The site on this DUF433 domain-containing protein from Gammaproteobacteria poses a mixed chemical problem: greasy helical surfaces lie beside charged side chains and a polar loop. An antibody Fv must cover the nonpolar parts while compensating any polar groups it takes out of water.

Target sequence: MVEIQNEIRGGVPVLKGTRIPVAKILAELTEDMTLTDIAKDYNINVQQVRMFIEGLAILLDRSFQS

Starting Fv: VH: EVQLVESGGGLVQPGGSLRLSCAASGFNFRLAIMHWVRQAPGKGLEWVAEFLPIADKSYYADSVKGRFTISADTSKNTAYLQMNSLRAEDTAVYYCARARMSIDGDRLIVTIAYWGQGTLVTVSS VL: DIQMTQSPSSLSASVGDRVTITCRASQSVGNNVAWYQQKPGKAPKLLIYSASKLQSGVPSRFSGSRSGTDFTLTISSLQPEDFATYYCQQYRRGISTFGQGTKVEIK

The predicted pose of the binder on its target:
Amino acid sequence: MVEIQNEIRGGVPVLKGTRIPVAKILAELTEDMTLTDIAKDYNINVQQVRMFIEGLAILLDRSFQS
Amino acid sequence: EVQLVESGGGLVQPGGSLRLSCAASGFNFRLAIMHWVRQAPGKGLEWVAEFLPIADKSYYADSVKGRFTISADTSKNTAYLQMNSLRAEDTAVYYCARARMSIDGDRLIVTIAYWGQGTLVTVSS
Amino acid sequence: DIQMTQSPSSLSASVGDRVTITCRASQSVGNNVAWYQQKPGKAPKLLIYSASKLQSGVPSRFSGSRSGTDFTLTISSLQPEDFATYYCQQYRRGISTFGQGTKVEIK
């Protein structure tokens, strides 16, 4: 499960369980890097990157339910 | 429900400035990829700018680079388009839009999925 | 910037016709292509994303396909509500580009 958390210092969101800024991952993906490239660069699992993007898509496209 | 409401359009003289606003609701604005797209009367769609609020990162079409600045106030869920040094060819309806992200194979797909109603900017003497 | 060359610029068709609209990208964009429908006075509406995936709520008579840098939108049996202008759009490296549009008119 991927969750976006506030950064401990400066309030920067990071990928859960890492110190990798969410902003940097998203910017690199929009700059045409692949999920595999990002996983390699940060020495994390490609599945973590995939789950992060899929989680964002769900959060952005879901209607709020009370 | 995703809602995008543009405002701030109007009549302005060449060389003038105007700031458009886009009030957003129904989604996590900080995590979104926001766009401005314009359409001159009787013409096709022209992409203008993209903004990633979380990364504070922006991209511009060559036609507006150096004259337009996209920004946001995440506390108000509002995006802005500051337009300076306006020209007659900037006359258009300006749409605020939000992307949807998906994955195809090993790459991100970014699709402009949600559109506002548009606001008209007229640049004329 | 990547150019999207859309053809035809306009076409006339009858209800029930099969309509095909094409876009060619000036360089590779993978599947990062979408198709939009726009009616006069309205914002564009997303039809197809990721080159071939149908947006929720869009009728199944709409379909998209890709062959290399050539992208096709097809309407299998044109309906009265399908008379509109259609645009393709690519996304790469933070930059989007639209085709010039195809107006579909009643014959």

All structures and binding effects described here are computed, and none is measured. Numbering runs sequentially along each chain rather than by an antibody scheme. Binder residues carry VH or VL, and residues without a chain label belong to the target. Each variant is compared with the working design, the best one so far.

## VH position 98

Q: What does VH R98K, an exchange of positive side chains in CDR-H3, do?

A: Computed binding goes down sharply. Lysine keeps the packing and backbone hydrogen bond with L60 but loses the salt bridge to D61. Farther away, VH K57 and VH Y59 let go of E31. The combined disruption may matter more than any single bond. The starting design stays.

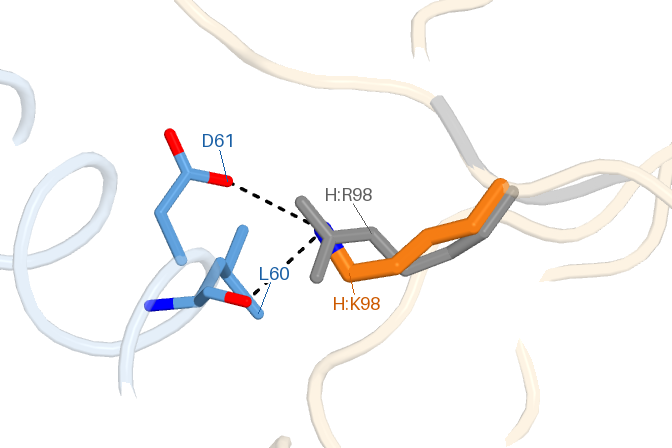
VH R98K beside target L60 and D61, with the old side chain gray, the new one orange and target residues blue. Throughout, dashed lines are the polar contacts of just the one model drawn; a bond that most other predictions lack is treated as absent in the text.

## VL position 94

Q: How does VL G94L, which adds a side chain in CDR-L3, fare?

A: Computed binding hardly moves. Glycine's backbone hydrogen bond with T30 gives way to leucine packing against T30 and E31, plausibly an even trade. Glycine stays.

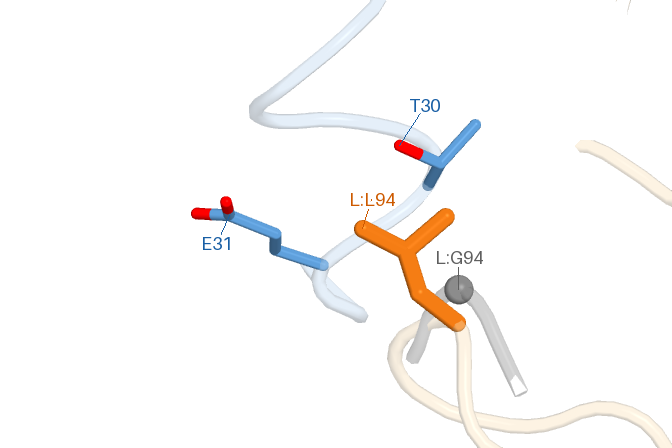
VL G94L with target T30 and E31.

## VL position 91

Q: What follows when VL Y91R puts a positive charge in CDR-L3?

A: Computed binding goes up, and this becomes the working design. Tyrosine only grazes T30, whereas arginine hydrogen-bonds to its backbone. VL R93 also gains a backbone hydrogen bond to D32, though CDR-H3 loses some polar contacts. A long, positive donor probably suits the area around acidic E31 and D32.

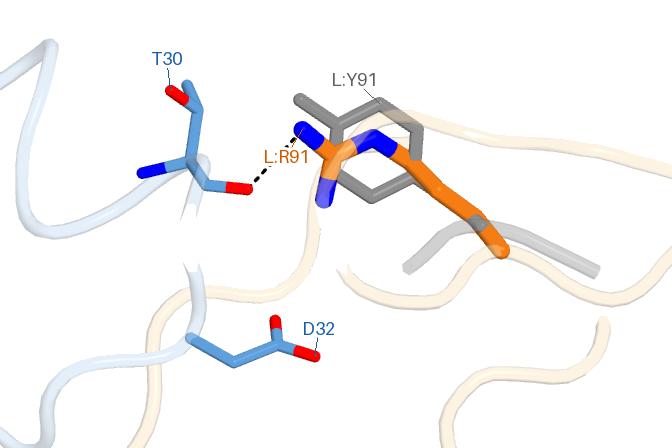
VL Y91R with target T30 and D32.

## VH positions 27 and 55

Q: What is the effect of VH F27G/A55P, in CDR-H1 and CDR-H2?

A: The variant scores below the working design and is dropped. Proline extends alanine's contact with A23 to L26 and A27, but VH L52 loses L26. VH position 27 has little target contact before or after. Either substitution could alter its loop's shape, and their effects cannot be separated.

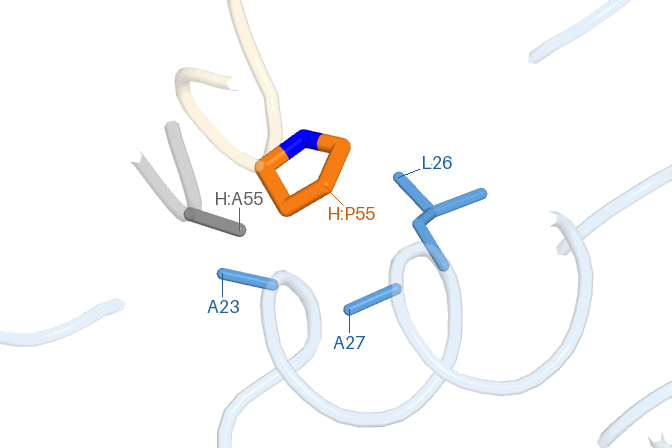
VH A55P with target A23, L26 and A27.

## VH position 31

Q: What happens when VH L31A shortens a CDR-H1 side chain?

A: Computed binding holds steady. Leucine rests against L56, while alanine only brushes L56 and L60, suggesting that this packing contributes little. Leucine is retained.

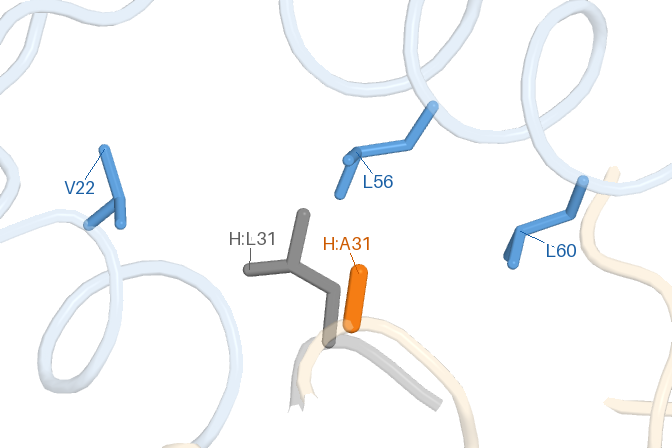
VH L31A with target V22, L56 and L60.

## VH position 105

Q: How does the design respond to an added acid in CDR-H3, VH G105D?

A: Computed binding goes up, and the substitution is carried forward. Glycine's backbone hydrogen bond to R50 disappears, and aspartate finds no lasting partner. Elsewhere, VL R91 gains a salt bridge with D32 and VL R93 meets E31. The local contacts do not explain the gain, which may come indirectly through loop shape.

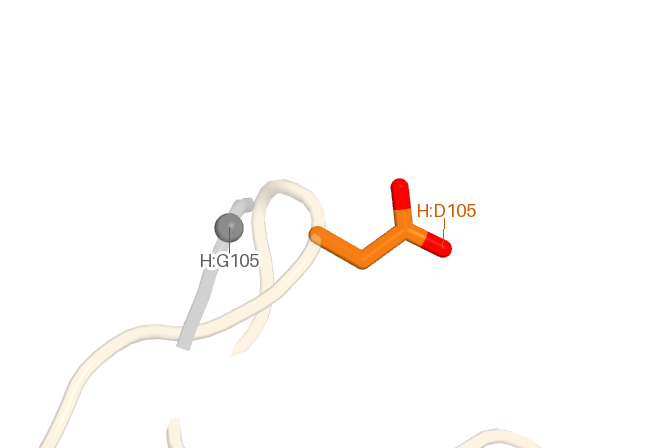
VH G105D, with no target residue near enough to be drawn.

## VH positions 30 and 101

Q: What comes of placing tryptophans in CDR-H1 and CDR-H3 with VH R30W/M101W?

A: The pair scores about level with the working design and is not kept. VH W30 retains P13 and adds L59, while VH W101 adds A57 to methionine's contacts with L26, L56 and L60. Losses elsewhere, including the hydrogen bond from VH R98 to L60, may offset the wider coverage.

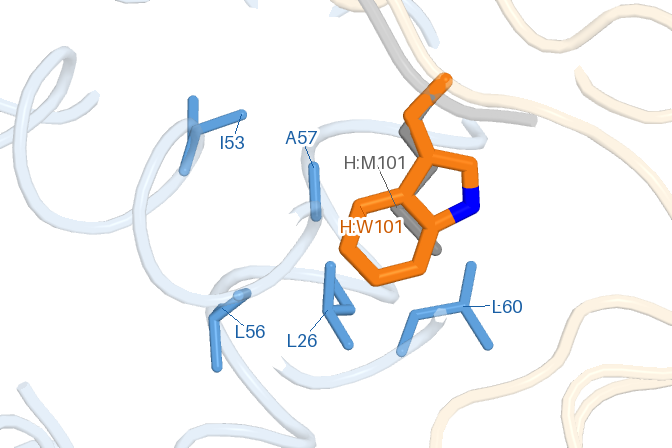
VH M101W with target L26, I53, L56, A57 and L60.

## VH positions 28 and 103

Q: How does VH N28D/I103K, adding charges to CDR-H1 and CDR-H3, compare?

A: Computed binding goes down, so neither is adopted. Isoleucine lies against L35, R50 and I53, and lysine leaves them for a salt bridge with E54. VH position 28 remains at the margin near L60. Lost nonpolar packing is a plausible cause, though the aspartate may contribute.

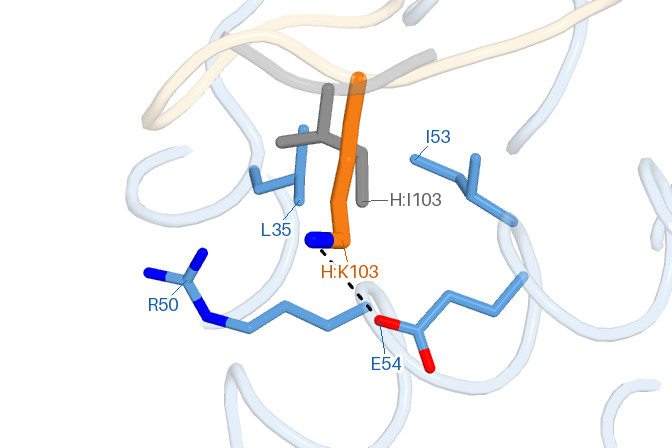
VH I103K with target L35, R50, I53 and E54.

## VH position 114

Q: What does VH Y114D do at the end of CDR-H3?

A: It scores below the working design, and tyrosine stays. A faint contact with D61 vanishes, and VL R91 loses its bonds to T30 and D32. Repulsion from D61 or lost support for the loop could be responsible.

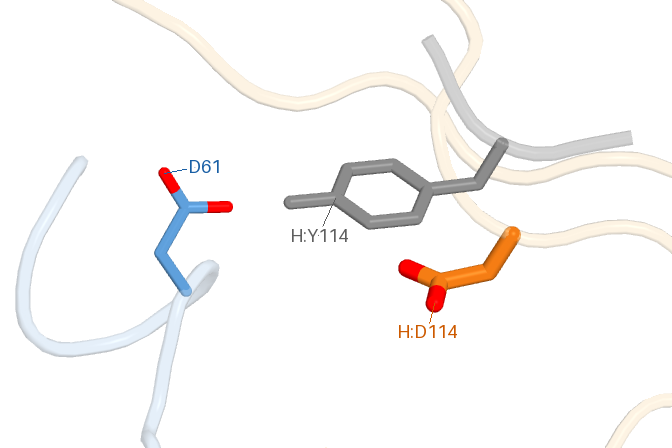
VH Y114D with target D61.

## VH position 32

Q: What if VH A32S adds a hydroxyl to CDR-H1?

A: Computed binding is essentially unchanged. Both side chains merely skim L60, and the hydroxyl gains no target partner. Alanine remains.

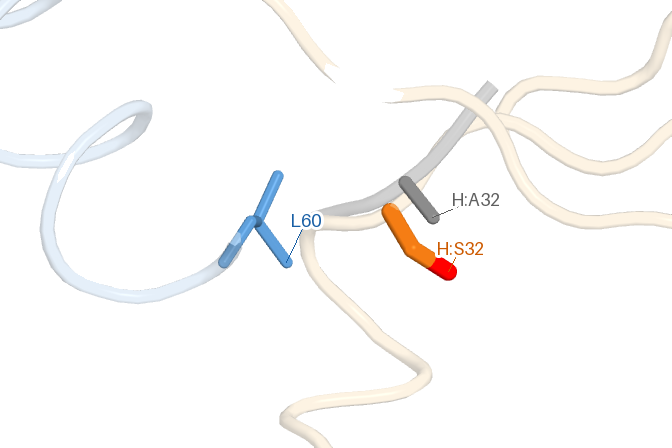
VH A32S with target L60.

## VH position 59

Q: What if VH Y59F removes a hydroxyl from CDR-H2?

A: The variant scores about the same as the working design. Hydrogen bonds to T30 and E31 go, but the ring still lies against both. Those bonds may do little more than replace bonds to water. Tyrosine is kept.

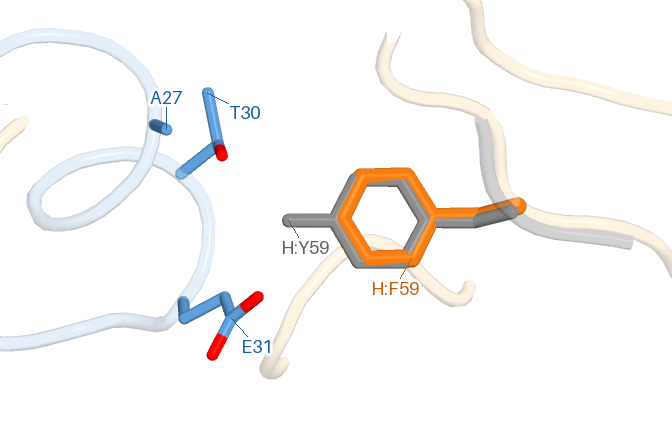
VH Y59F with target A27, T30 and E31.

## VH positions 106 and 108

Q: How does a more nonpolar CDR-H3, VH D106L/L108M, perform?

A: Computed binding goes down steeply, and the pair is discarded. VH L106 keeps the backbone hydrogen bond with L35 but loses aspartate's hydrogen bonds to T36 and its packing against T34 and L35. VH M108 reaches beyond L29 to L26, T30 and I53. Losing the polar fit at T36 is a likely cost, although neither substitution is tested alone.

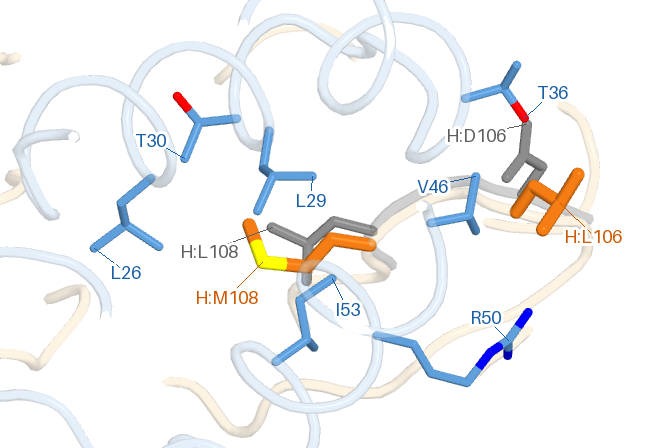
VH D106L/L108M with target residues including L29, T30, T36 and I53.

## VH position 108

Q: What results from trimming this CDR-H3 leucine with VH L108A?

A: Computed binding goes down, so leucine stays. Alanine still touches L29, but VH M101 loses L60 and VH D106 loses T34. Leucine's shape may help seat the surrounding loop.

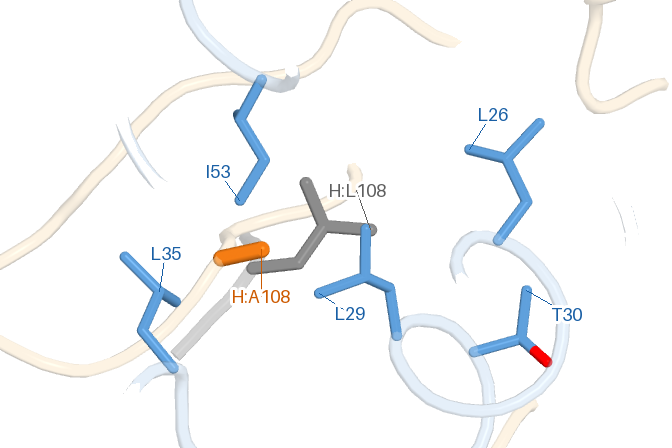
VH L108A with target L26, L29, T30, L35 and I53.

## VH position 57 and VL position 92

Q: What happens when VH K57Y/VL R92S removes positive charges from CDR-H2 and CDR-L3?

A: Computed binding shows little change, and the working design stands. Tyrosine keeps lysine's contact with A27 and replaces its E31 salt bridge with a hydrogen bond. Serine gives up the salt bridge to D32. Both bridges appear dispensable here, perhaps because other partners still serve these acids.

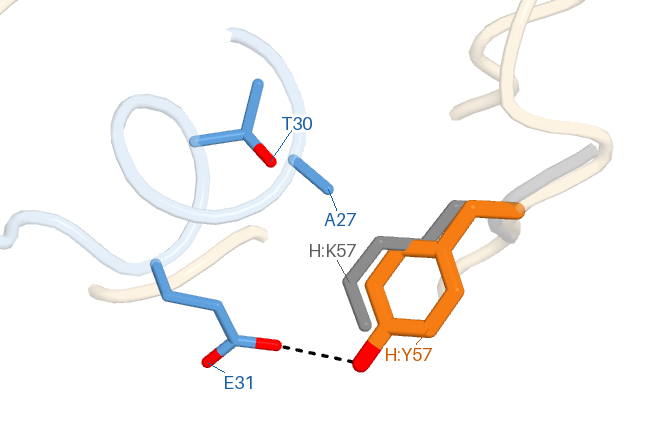
VH K57Y with target A27, T30 and E31.

## VH position 59 and VL position 91

Q: Where does VH Y59L/VL R91D, in the same two loops, land?

A: It scores far below the working design and is set aside. Leucine loses the ring's contacts with T30 and E31, and aspartate loses arginine's bonds to T30 and D32. An acid facing an acidic patch is probably unfavorable, but the missing ring may share the blame.

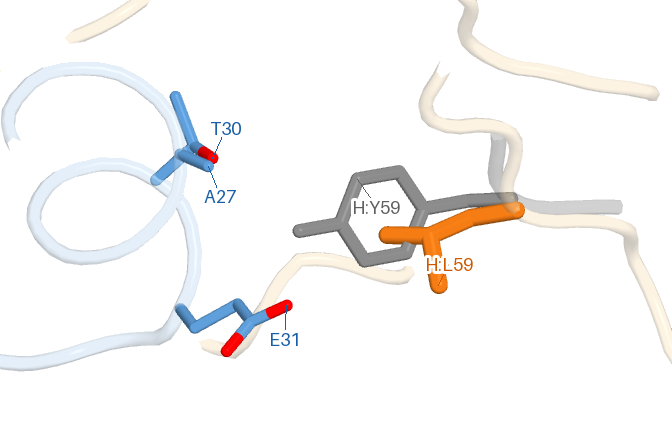
VH Y59L with target A27, T30 and E31.

## VH positions 52 and 98

Q: What does VH L52F/R98P do in CDR-H2 and CDR-H3?

A: Computed binding goes up, and both substitutions enter the working design. Phenylalanine contacts L26, as leucine does. Proline gives up arginine's packing and hydrogen bond at L60 and rests against F64. VH V2 also meets F64, VH F27 meets S63, and VH E1 forms a backbone hydrogen bond with S66, while contacts at P13 and A23 are lost.

The interface appears to shift toward the target's C-terminal end. A compact, nonpolar proline may permit a fit that the long, charged arginine and lysine do not, but phenylalanine's share is unknown.

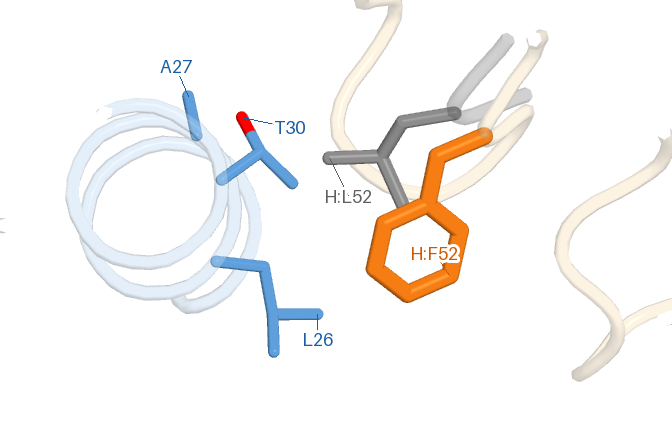
VH L52F with target L26, A27 and T30.

## VL position 91 revisited

Q: What does restoring tyrosine with VL R91Y do in this setting?

A: The variant scores below the working design, so arginine stays. Both residues make only glancing contact with T30, so direct contacts do not explain the difference. The result fits a longer-range attraction between arginine and the acids E31 and D32.

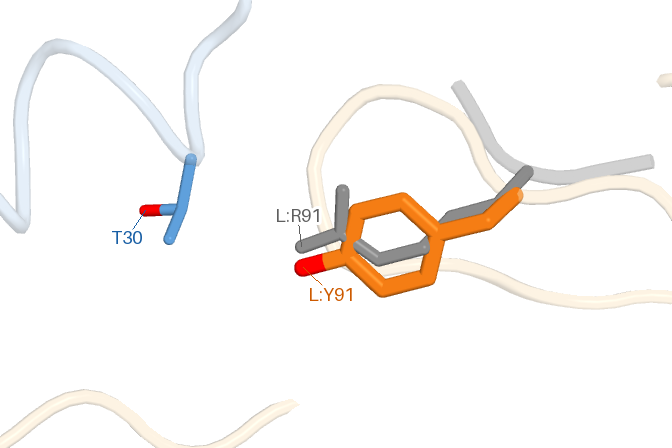
VL R91Y with target T30.

## VH positions 31 and 107

Q: How does VH L31S/R107K, in CDR-H1 and CDR-H3, turn out?

A: Computed binding stays about level, and the pair is not adopted. Serine largely withdraws from L56, L59 and L60, echoing the tolerance of alanine there. Lysine keeps T34 but loses the hydrogen bond to D32's backbone. VL R91 takes over a D32 salt bridge from VL R92, which may compensate.

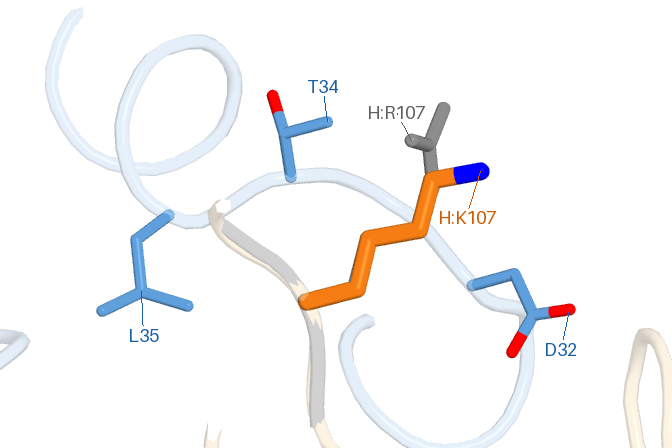
VH R107K with target D32, T34 and L35.

## The resulting design

The best design carries VH L52F/R98P/G105D and VL Y91R. Its computed binding is far above that of the start, and its interface is predicted with confidence.

Final Fv: VH: EVQLVESGGGLVQPGGSLRLSCAASGFNFRLAIMHWVRQAPGKGLEWVAEFFPIADKSYYADSVKGRFTISADTSKNTAYLQMNSLRAEDTAVYYCAPARMSIDDDRLIVTIAYWGQGTLVTVSS VL: DIQMTQSPSSLSASVGDRVTITCRASQSVGNNVAWYQQKPGKAPKLLIYSASKLQSGVPSRFSGSRSGTDFTLTISSLQPEDFATYYCQQRRRGISTFGQGTKVEIK

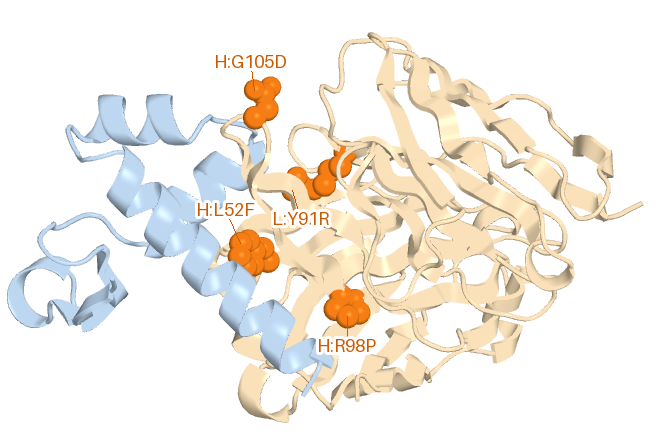
The whole final complex, with the target pale blue, the binder pale orange and side chains that differ from the start as orange spheres.

## What this target wants

Around T30, E31 and D32, the predictions favor arginine at VL 91, the best-supported preference because it holds in both directions of substitution. Either tyrosine or phenylalanine serves at VH 59. In CDR-H3, they favor keeping VH D106 to hydrogen-bond with T36, nonpolar VH I103 against L35 and I53, and VH L108 against L29, though only the last is tested alone. Aspartate at VH 105 helps without a steady target contact. VH F52 and VH P98 are favored as a pair, facing L26 and F64.

The predictions disfavor lysine at VH 98, alanine at VH 108 and aspartate at VH 114. They also disfavor the paired changes that put an acid at VL 91, a charge at VH 103, leucine at VH 106, or glycine and proline at VH 27 and 55. VH 31 tolerates small side chains, and extra bulk at VL 94 or at VH 30 and 101 brings no clear gain, so touching more of this target does not by itself raise predicted binding.